Recognition of ribosomal protein uL6 by a helical minibinder

A surface that mixes hydrocarbon with charge poses a double problem: a partner must cover the nonpolar side chains while compensating any polar groups that it strips of water. The site studied here, on large ribosomal subunit protein uL6 from Ralstonia pickettii, was of this kind, a largely helical patch of alanine, leucine and threonine bordered by charged residues.

Target sequence: MSRVGKAPIALPKGAEVNFAGGLLTVKGPLGTLTQPIHSLVKVNTDNGTITFAPADESREANALQGTMRALTANMVKGVTTGFERKLNLVGVGYRASVQGTALKLQLGFSHDVIHEMPEGVKAETPTQTEIIIKGSDKQKVGQVAAEVRGYRPPEPYKGKGVRYADERVILKETKKK

The starting binder, with 63 residues and two helices joined by a loop: GSYRVYRAIRRAIRRAARLIRIFREYAPYFDPEELEELIEEFMEIVIEEFEEVEEEIEEEEEQ

Computed backbone of the complex, before any changes:
Amino acid sequence: MSRVGKAPIALPKGAEVNFAGGLLTVKGPLGTLTQPIHSLVKVNTDNGTITFAPADESREANALQGTMRALTANMVKGVTTGFERKLNLVGVGYRASVQGTALKLQLGFSHDVIHEMPEGVKAETPTQTEIIIKGSDKQKVGQVAAEVRGYRPPEPYKGKGVRYADERVILKETKKK
Amino acid sequence: GSYRVYRAIRRAIRRAARLIRIFREYAPYFDPEELEELIEEFMEIVIEEFEEVEEEIEEEEEQ
């Protein structure tokens, strides 16, 4: 049994779970998420907890048990508390703003970048250089944040670009004199 | 003798390859801290595959 897969998931107030037909559904105040569970993993949803066990003694089942538990824990957190990812813009004239359901980025290109948010994800700009991506689906939040960063990742000399707020950017030494 | 060791090594490599494919399939769903924990778990399982082969070799040599 996986060390990660041993820990039961306690359902917080406001969360409901259903497992049927190999499909795990978690519903909460912030939405509903659904995940197929691999056939090598058994799921029990009784007594306000979710538990996972390998379906056989194979090492594949053991590895999948931990993985399925980790995915499910993120689903529960997502529909109850939500996920967010913070980005910072570094560079003279780099700006971000929200326009309706889209994020507008001024990143020094010949045109503004307009990024439409997918369903279930929204962006906020507390300042012109800070972006917060929010949603219940951790994978979608992370993917959108990565796409936004990818428009202009930090460059290695001055670190100009879009970076995660917690990203450590290593700068190269210039050899020009 | 040596053919049985070869087959044991091949079996361990194939099983390790399946475990790595599982990790790659699900890795995009996790942030770096989650991946570190899952990688440690996966590596322990992969190491167990090769420890099992080592035990088979030792048992055969002790006959």
């Amino acid at each position: 049994m996986s060390r990660v897969g041993k820990a039961p998931i306690a359902l917080p107030k406001g969360a409901e779970v259903n497992f049927a037909g190999g499909l795990l559904t978690v519903k909460g105040p912030l939405g509903t998420l659904t995940q197929p569970i691999h056939s090598l993993v058994k799921v029990n949803t009784d007594n306000g907890t979710i538990t996972f066990a390998p379906a056989d003694e194979s090492r594949e089942a053991n590895a999948l048990q931990g993985t399925m538990r980790a995915l499910t824990a993120n689903m529960v957190k997502g529909v109850t508390t939500g996920f967010e990812r913070k980005l910072n813009l570094v560079g003279v004239g780099y700006r971000a703003s929200v326009q309706g359901t889209a994020l507008k980025l001024q990143l020094g290109f010949s045109h503004d970048v307009i990024h439409e948010m997918p369903e279930g994800v929204k962006a906020e700009t507390p300042t012109q250089t800070e972006i917060i991506i929010k949603g219940s689906d951790k994978q979608k939040v992370g993917q959108v944040a990565a796409e936004v960063r990818g428009y202009r990742p930090p460059e290695p000399y001055k670190g100009k670009g879009v970076r995660y707020a917690d990203e450590r950017v290593i700068l190269k030494e210039t050899k020009k004199k | 003798g040596s053919y049985r060791v070869y087959r044991a090594i091949r079996r361990a490599i194939r099983r390790a390859a399946r475990l790595i494919r599982i990790f790659r399939e699900y890795a995009p769903y996790f942030d770096p801290e989650e991946l570190e924990e899952l990688i440690e778990e996966f590596m322990e399982i992969v190491i167990e595959e090769f420890e099992e082969v080592e035990e088979e070799i030792e048992e055969e040599e002790e006959q």

All structures and effects below were computed by a predictive model rather than measured, and real binding may differ. Each candidate was made from the running best, initially the starting binder, and its substitutions were carried forward only where stated.

1. Together, F30L and E44W were predicted to be unfavorable for binding. F30, in the binder's loop, had rested against target T67, A70 and L71, whereas the smaller leucine reached only L71. In the second helix, tryptophan gave up the salt bridge from E44 to target R3 and merely grazed target R59. The binder also shifted, and its Y26 lost target L64 and T67. Poorer coverage of the nonpolar patch was a plausible cause, though neither substitution was tested alone.

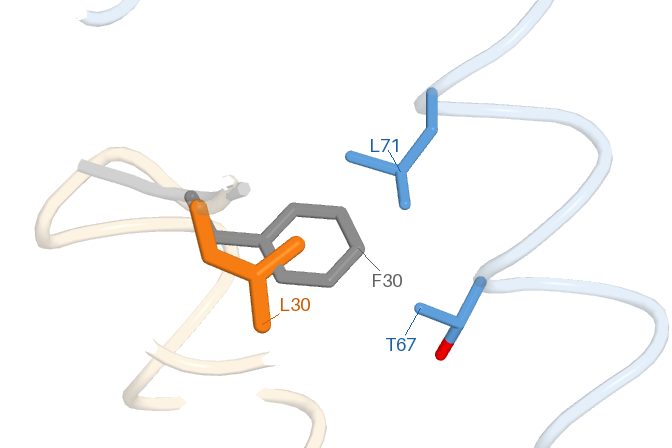
F30L beside target T67 and L71, with the earlier binder laid onto the new pose, the old side chain gray, the new one orange and target residues blue. Each close-up shows one of several predicted models, with close polar atoms joined by dashes; the text counts only contacts that most of the models share.

2. Under L19W and F42M, predicted affinity for the target went down. L19, in the binder's first helix, had lain against target R59 and E60, and F42, in the second, against target A63. The candidate could not be placed reliably on the target, so its new contacts were unknown. Crowding by the bulky indole and loss of the phenyl ring were both possible explanations.

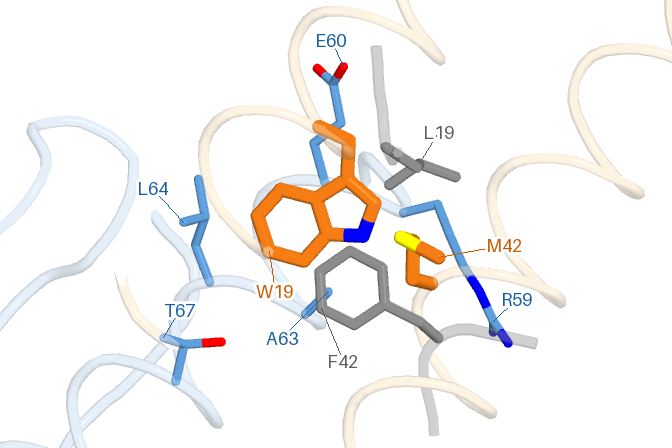
L19W and F42M, shown with target R59, E60, A63, L64 and T67.

3. I20V with E44D seemed to leave the modelled affinity intact. Neither isoleucine nor valine at position 20 of the first helix made a lasting contact with the target. Aspartate, one methylene shorter than glutamate, preserved the charge and the salt bridge to target R3. Binder E41 lost its hydrogen bond to the backbone of that arginine, without evident cost.

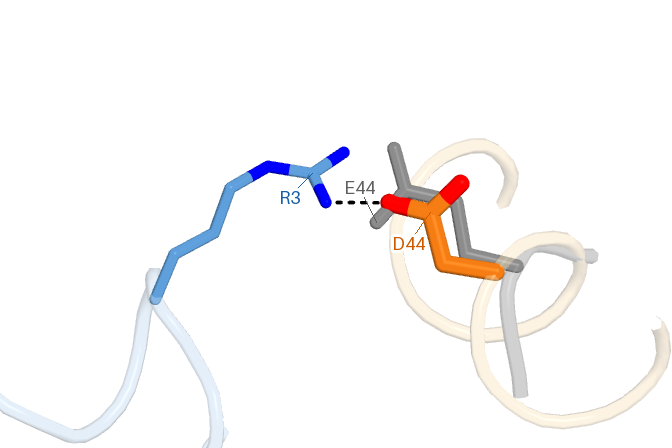
E44D, shown with target R3.

4. The E34N candidate was predicted to bind about as tightly as the running best. Near the start of the second helix, the neutral amide kept the hydrogen bond to target N74 but surrendered the salt bridge to target K138. Binder L38 gained contact with target T67, while binder Y26 and Y29 drew away from target L71. The ion pair thus appeared dispensable in this setting.

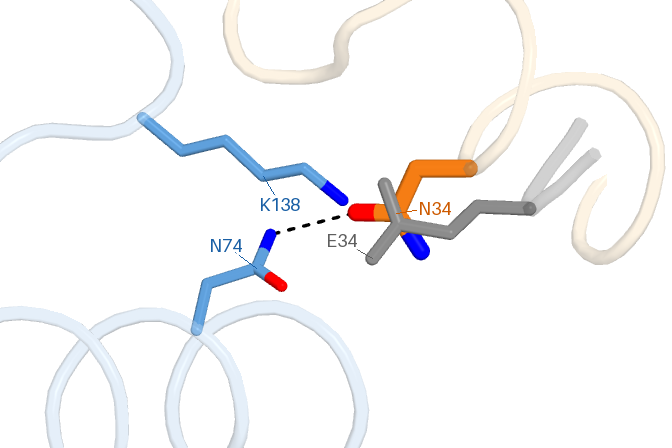
E34N, shown with target N74 and K138.

5. E41L was computed to be slightly unfavorable for binding. This second-helix glutamate had lain along the target's N-terminus, hydrogen bonding to S2 and the backbone of R3. Leucine, whose side chain cannot form such bonds, touched target M1 instead. Binder Y26 also exchanged target T67 and L71 for H38, so the small penalty may have reflected either the missing hydrogen bonds or the wider rearrangement.

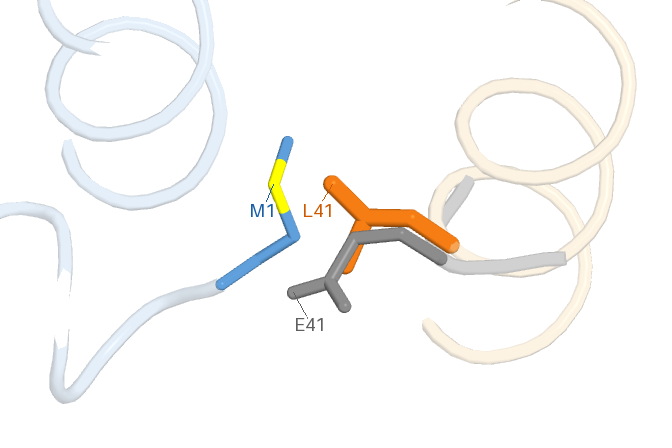
E41L beside target M1, with the earlier binder laid onto the new pose.

6. Under I22L and F42Y, predicted affinity went up, and this candidate became the running best. In the first helix, leucine met target E60 and L64 just as isoleucine had. Tyrosine retained the contact of phenylalanine with target A63 and added a hydrogen bond to target T67. A ring bearing a hydroxyl suits a surface where alanine adjoins threonine, which made the new bond an attractive explanation, although a better fit of leucine could also have contributed.

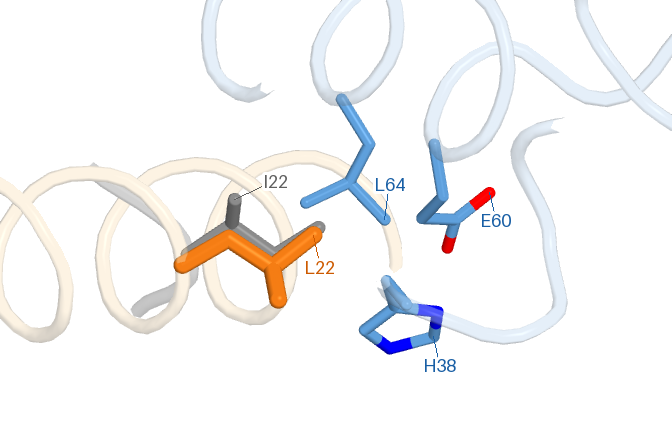
I22L, shown with target H38, E60 and L64.

7. E44D, now made alone, seemed to leave the computed affinity unchanged. In the running best, E44 had no persistent partner on the target. Aspartate formed a salt bridge with target R3, as did binder E40 and E41. These additions brought no clear benefit, perhaps because exposed ion pairs must compete with water, and several carboxylates were sharing the same arginine.

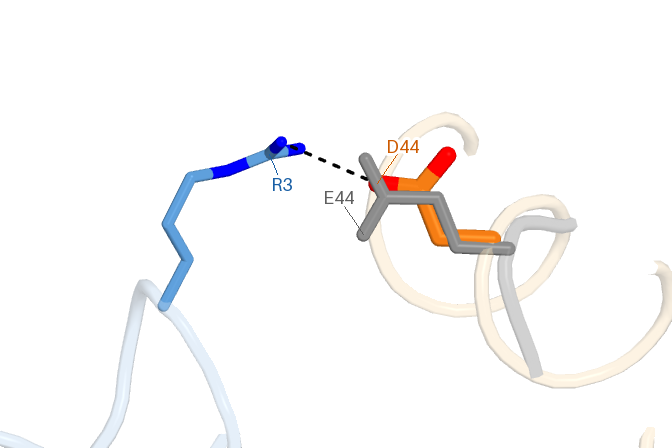
E44D, shown with target R3.

8. The candidate combining E41L and E44D was expected to bind about as tightly as the running best. Leucine traded the hydrogen bond to target S2 for contact with target G66, and position 44 stayed disengaged. Binder L19 and L38 gained contact with target R59 and T67, respectively. Such packing may have offset the polar loss, suggesting that the slight cost of E41L in candidate 5 depended on its surroundings.

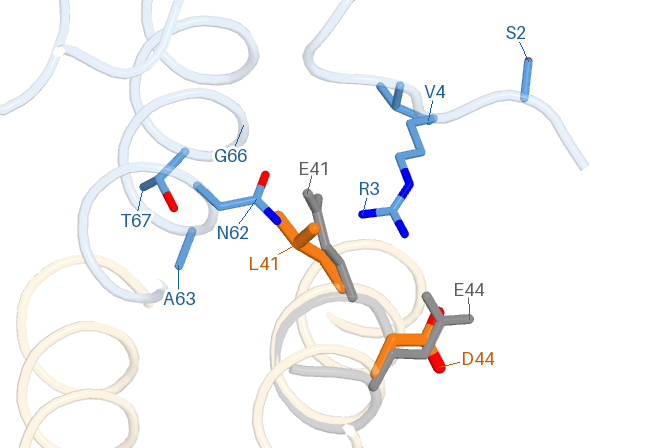
E41L and E44D, shown with target residues including S2, R3 and G66.

9. Y29L with E58L was predicted to be slightly favorable for binding, and both substitutions were carried forward. At the end of the first helix, tyrosine had touched target L71 and Q139; leucine kept only the nonpolar partner, L71. Position 58, far along the second helix, had no stable target contact before or after. Elsewhere, binder E33 gained a salt bridge to target R85 and binder E34 settled against target K138, while binder Y26 lost target L71. The direct contacts did not explain the gain, nor could it be assigned to either substitution.

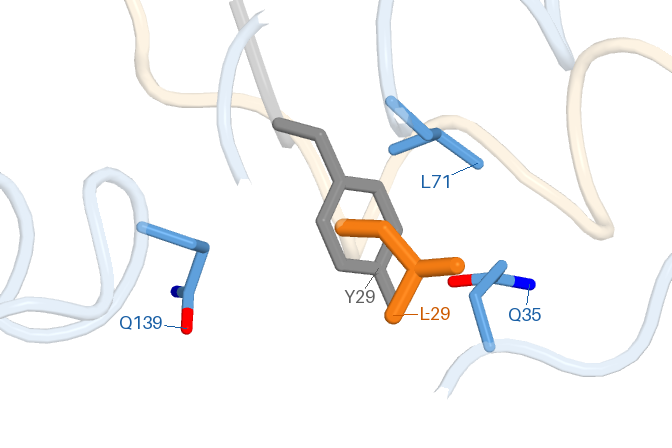
Y29L, shown with target Q35, L71 and Q139.

10. Under I45N, modelled affinity rose, giving a new running best. Isoleucine in the second helix had leaned on target R59 and A63. Asparagine kept the contact with R59, let go of A63 and formed a hydrogen bond to target N62, while binder L19 gained contact with target R59. Because the substitution stood alone, the improvement belonged to it. An amide can both donate and accept hydrogen bonds, and it probably matched this polar border better than a branched hydrocarbon did.

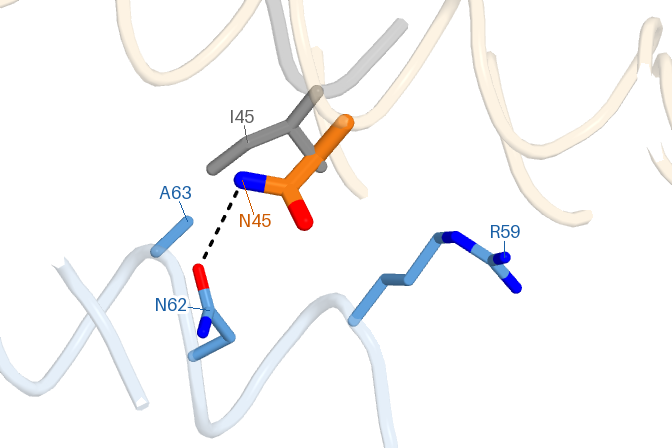
I45N, shown with target R59, N62 and A63.

11. R15G with E48D appeared to preserve the predicted affinity. Position 15, in the first helix, only brushed target E60 as either arginine or glycine, so there was little to lose. In the second helix, aspartate at position 48 stayed against target R59 but lacked the salt bridge that glutamate had made. Binder E49 and E52 lay close to the same arginine and may have made that bridge redundant.

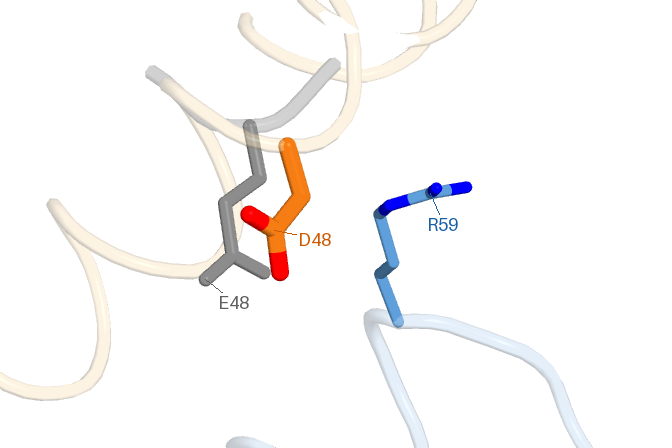
E48D, shown with target R59.

12. The candidate bearing L19H and E34W was predicted to bind less tightly than the running best. Histidine kept the contacts of leucine with target R59 and E60. Tryptophan lay against target V4 and A70, abandoning the hydrogen bond to target N74 and the salt bridge to target K138. Binder N45 also lost its bond to target N62. Since E34N had been tolerated earlier, position 34 may have needed polarity or modest size more than charge, but a cost from histidine could not be excluded.

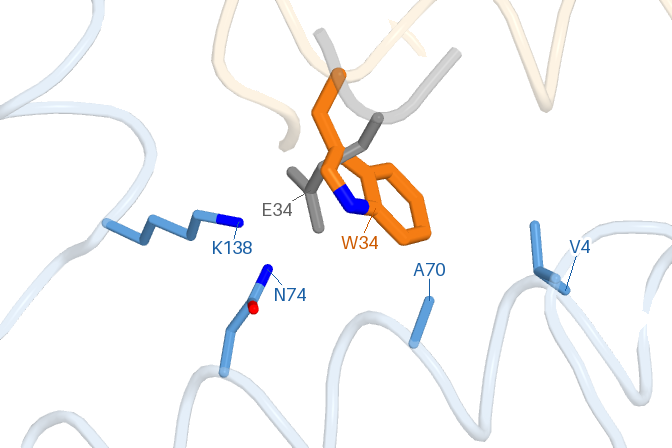
E34W, shown with target V4, A70, N74 and K138.

13. E37Y with Y42L was computed to be unfavorable for binding. In the second helix, E37 had scarcely reached target R3, whereas tyrosine lay against it and formed a hydrogen bond. Leucine at position 42, however, lost both the contact with target A63 and the bond to target T67, and the link from binder N45 to target N62 disappeared. Gains at the rim apparently failed to repay losses at the center, although the substitutions were not separated.

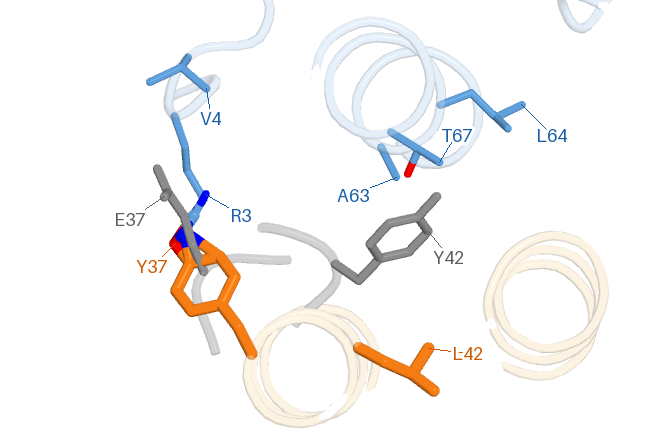
Y42L and E37Y, shown with target R3, V4, A63, L64 and T67.

14. Under E48D alone, predicted affinity held steady. This time aspartate retained both the packing and the salt bridge with target R59, while peripheral contacts were exchanged: binder L29 gained target Q139, for example, and binder E33 lost target R85. Taken with candidate 11, this suggested that the length of the acid at position 48 mattered little.

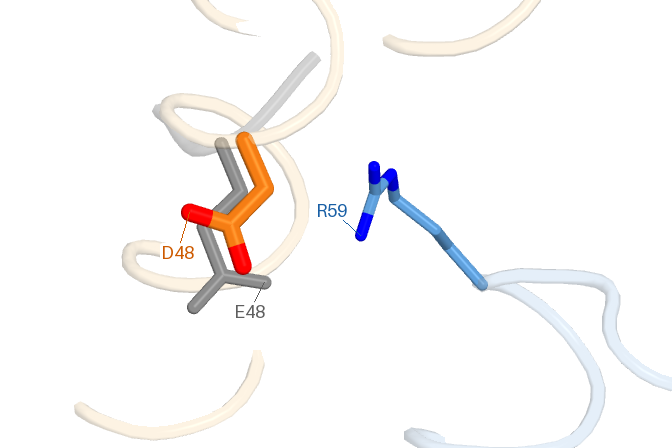
E48D, shown with target R59.

15. L22Y with E49D seemed to diminish the modelled affinity. Tyrosine kept the contacts of leucine with target E60 and L64 and extended to target H38. In the second helix, aspartate maintained the salt bridge to target R59 and avoided the like charge of target E60. However, binder R15 came close to the positive charge of target R59, and binder D31 and E33 lost contacts with target K138 and R85, respectively. The local contacts did not account for the decline, which may have arisen from these indirect changes.

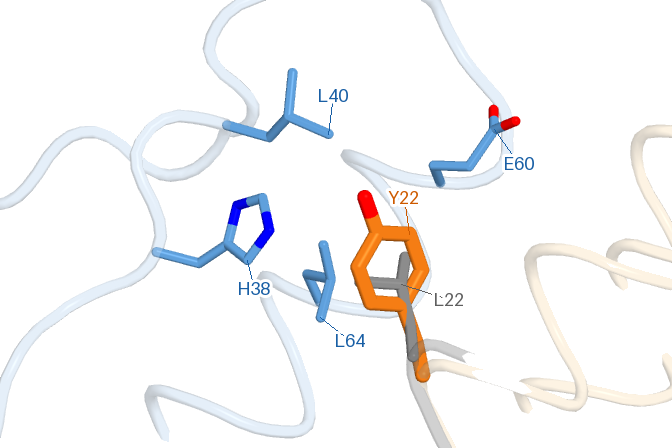
L22Y, shown with target H38, L40, E60 and L64.

The best design overall was candidate 10, carrying I22L, Y29L, F42Y, I45N and E58L. It was predicted to bind far better than the starting binder, and its interface was modelled with moderate confidence.

Final sequence: GSYRVYRAIRRAIRRAARLIRLFREYAPLFDPEELEELIEEYMENVIEEFEEVEEEILEEEEQ

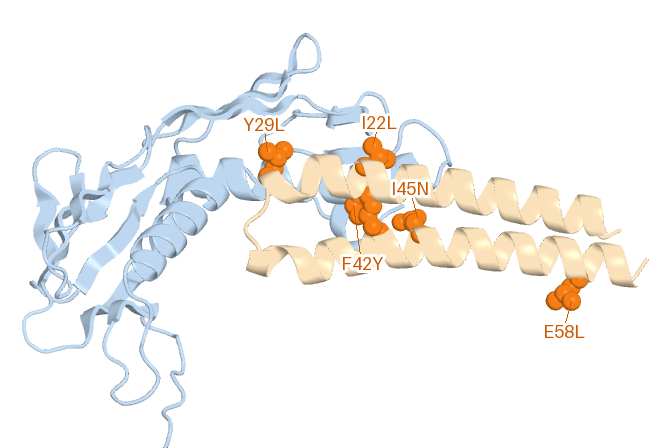
The whole final complex, with the target pale blue, the binder pale orange and the side chains that differ from the start as orange spheres.

The predictions favored a nonpolar center with well-matched hydrogen bonds. Binder L22, Y26, L29, F30 and L38 covered the target helix from L64 to L71, and binder L19 lay against target R59 and E60. Beside them, the favored design had a tyrosine at 42 bonded to target T67, a polar side chain at 34 bonded to target N74 and, on the clearest evidence, a small amide at 45 bonded to target N62. At the rim, binder acids at 48, 49 and 52 surrounded target R59 and binder R18 paired with target E60, but additional salt bridges to target R3 offered no predicted advantage.

The changes to avoid, all inferred from paired substitutions, were aromatic rings at binder positions 19, 22 and 34, and removal of the rings at 30 and 42. In these predictions, new contacts at the edge were a poor exchange for packing and hydrogen bonds along the target's central helix.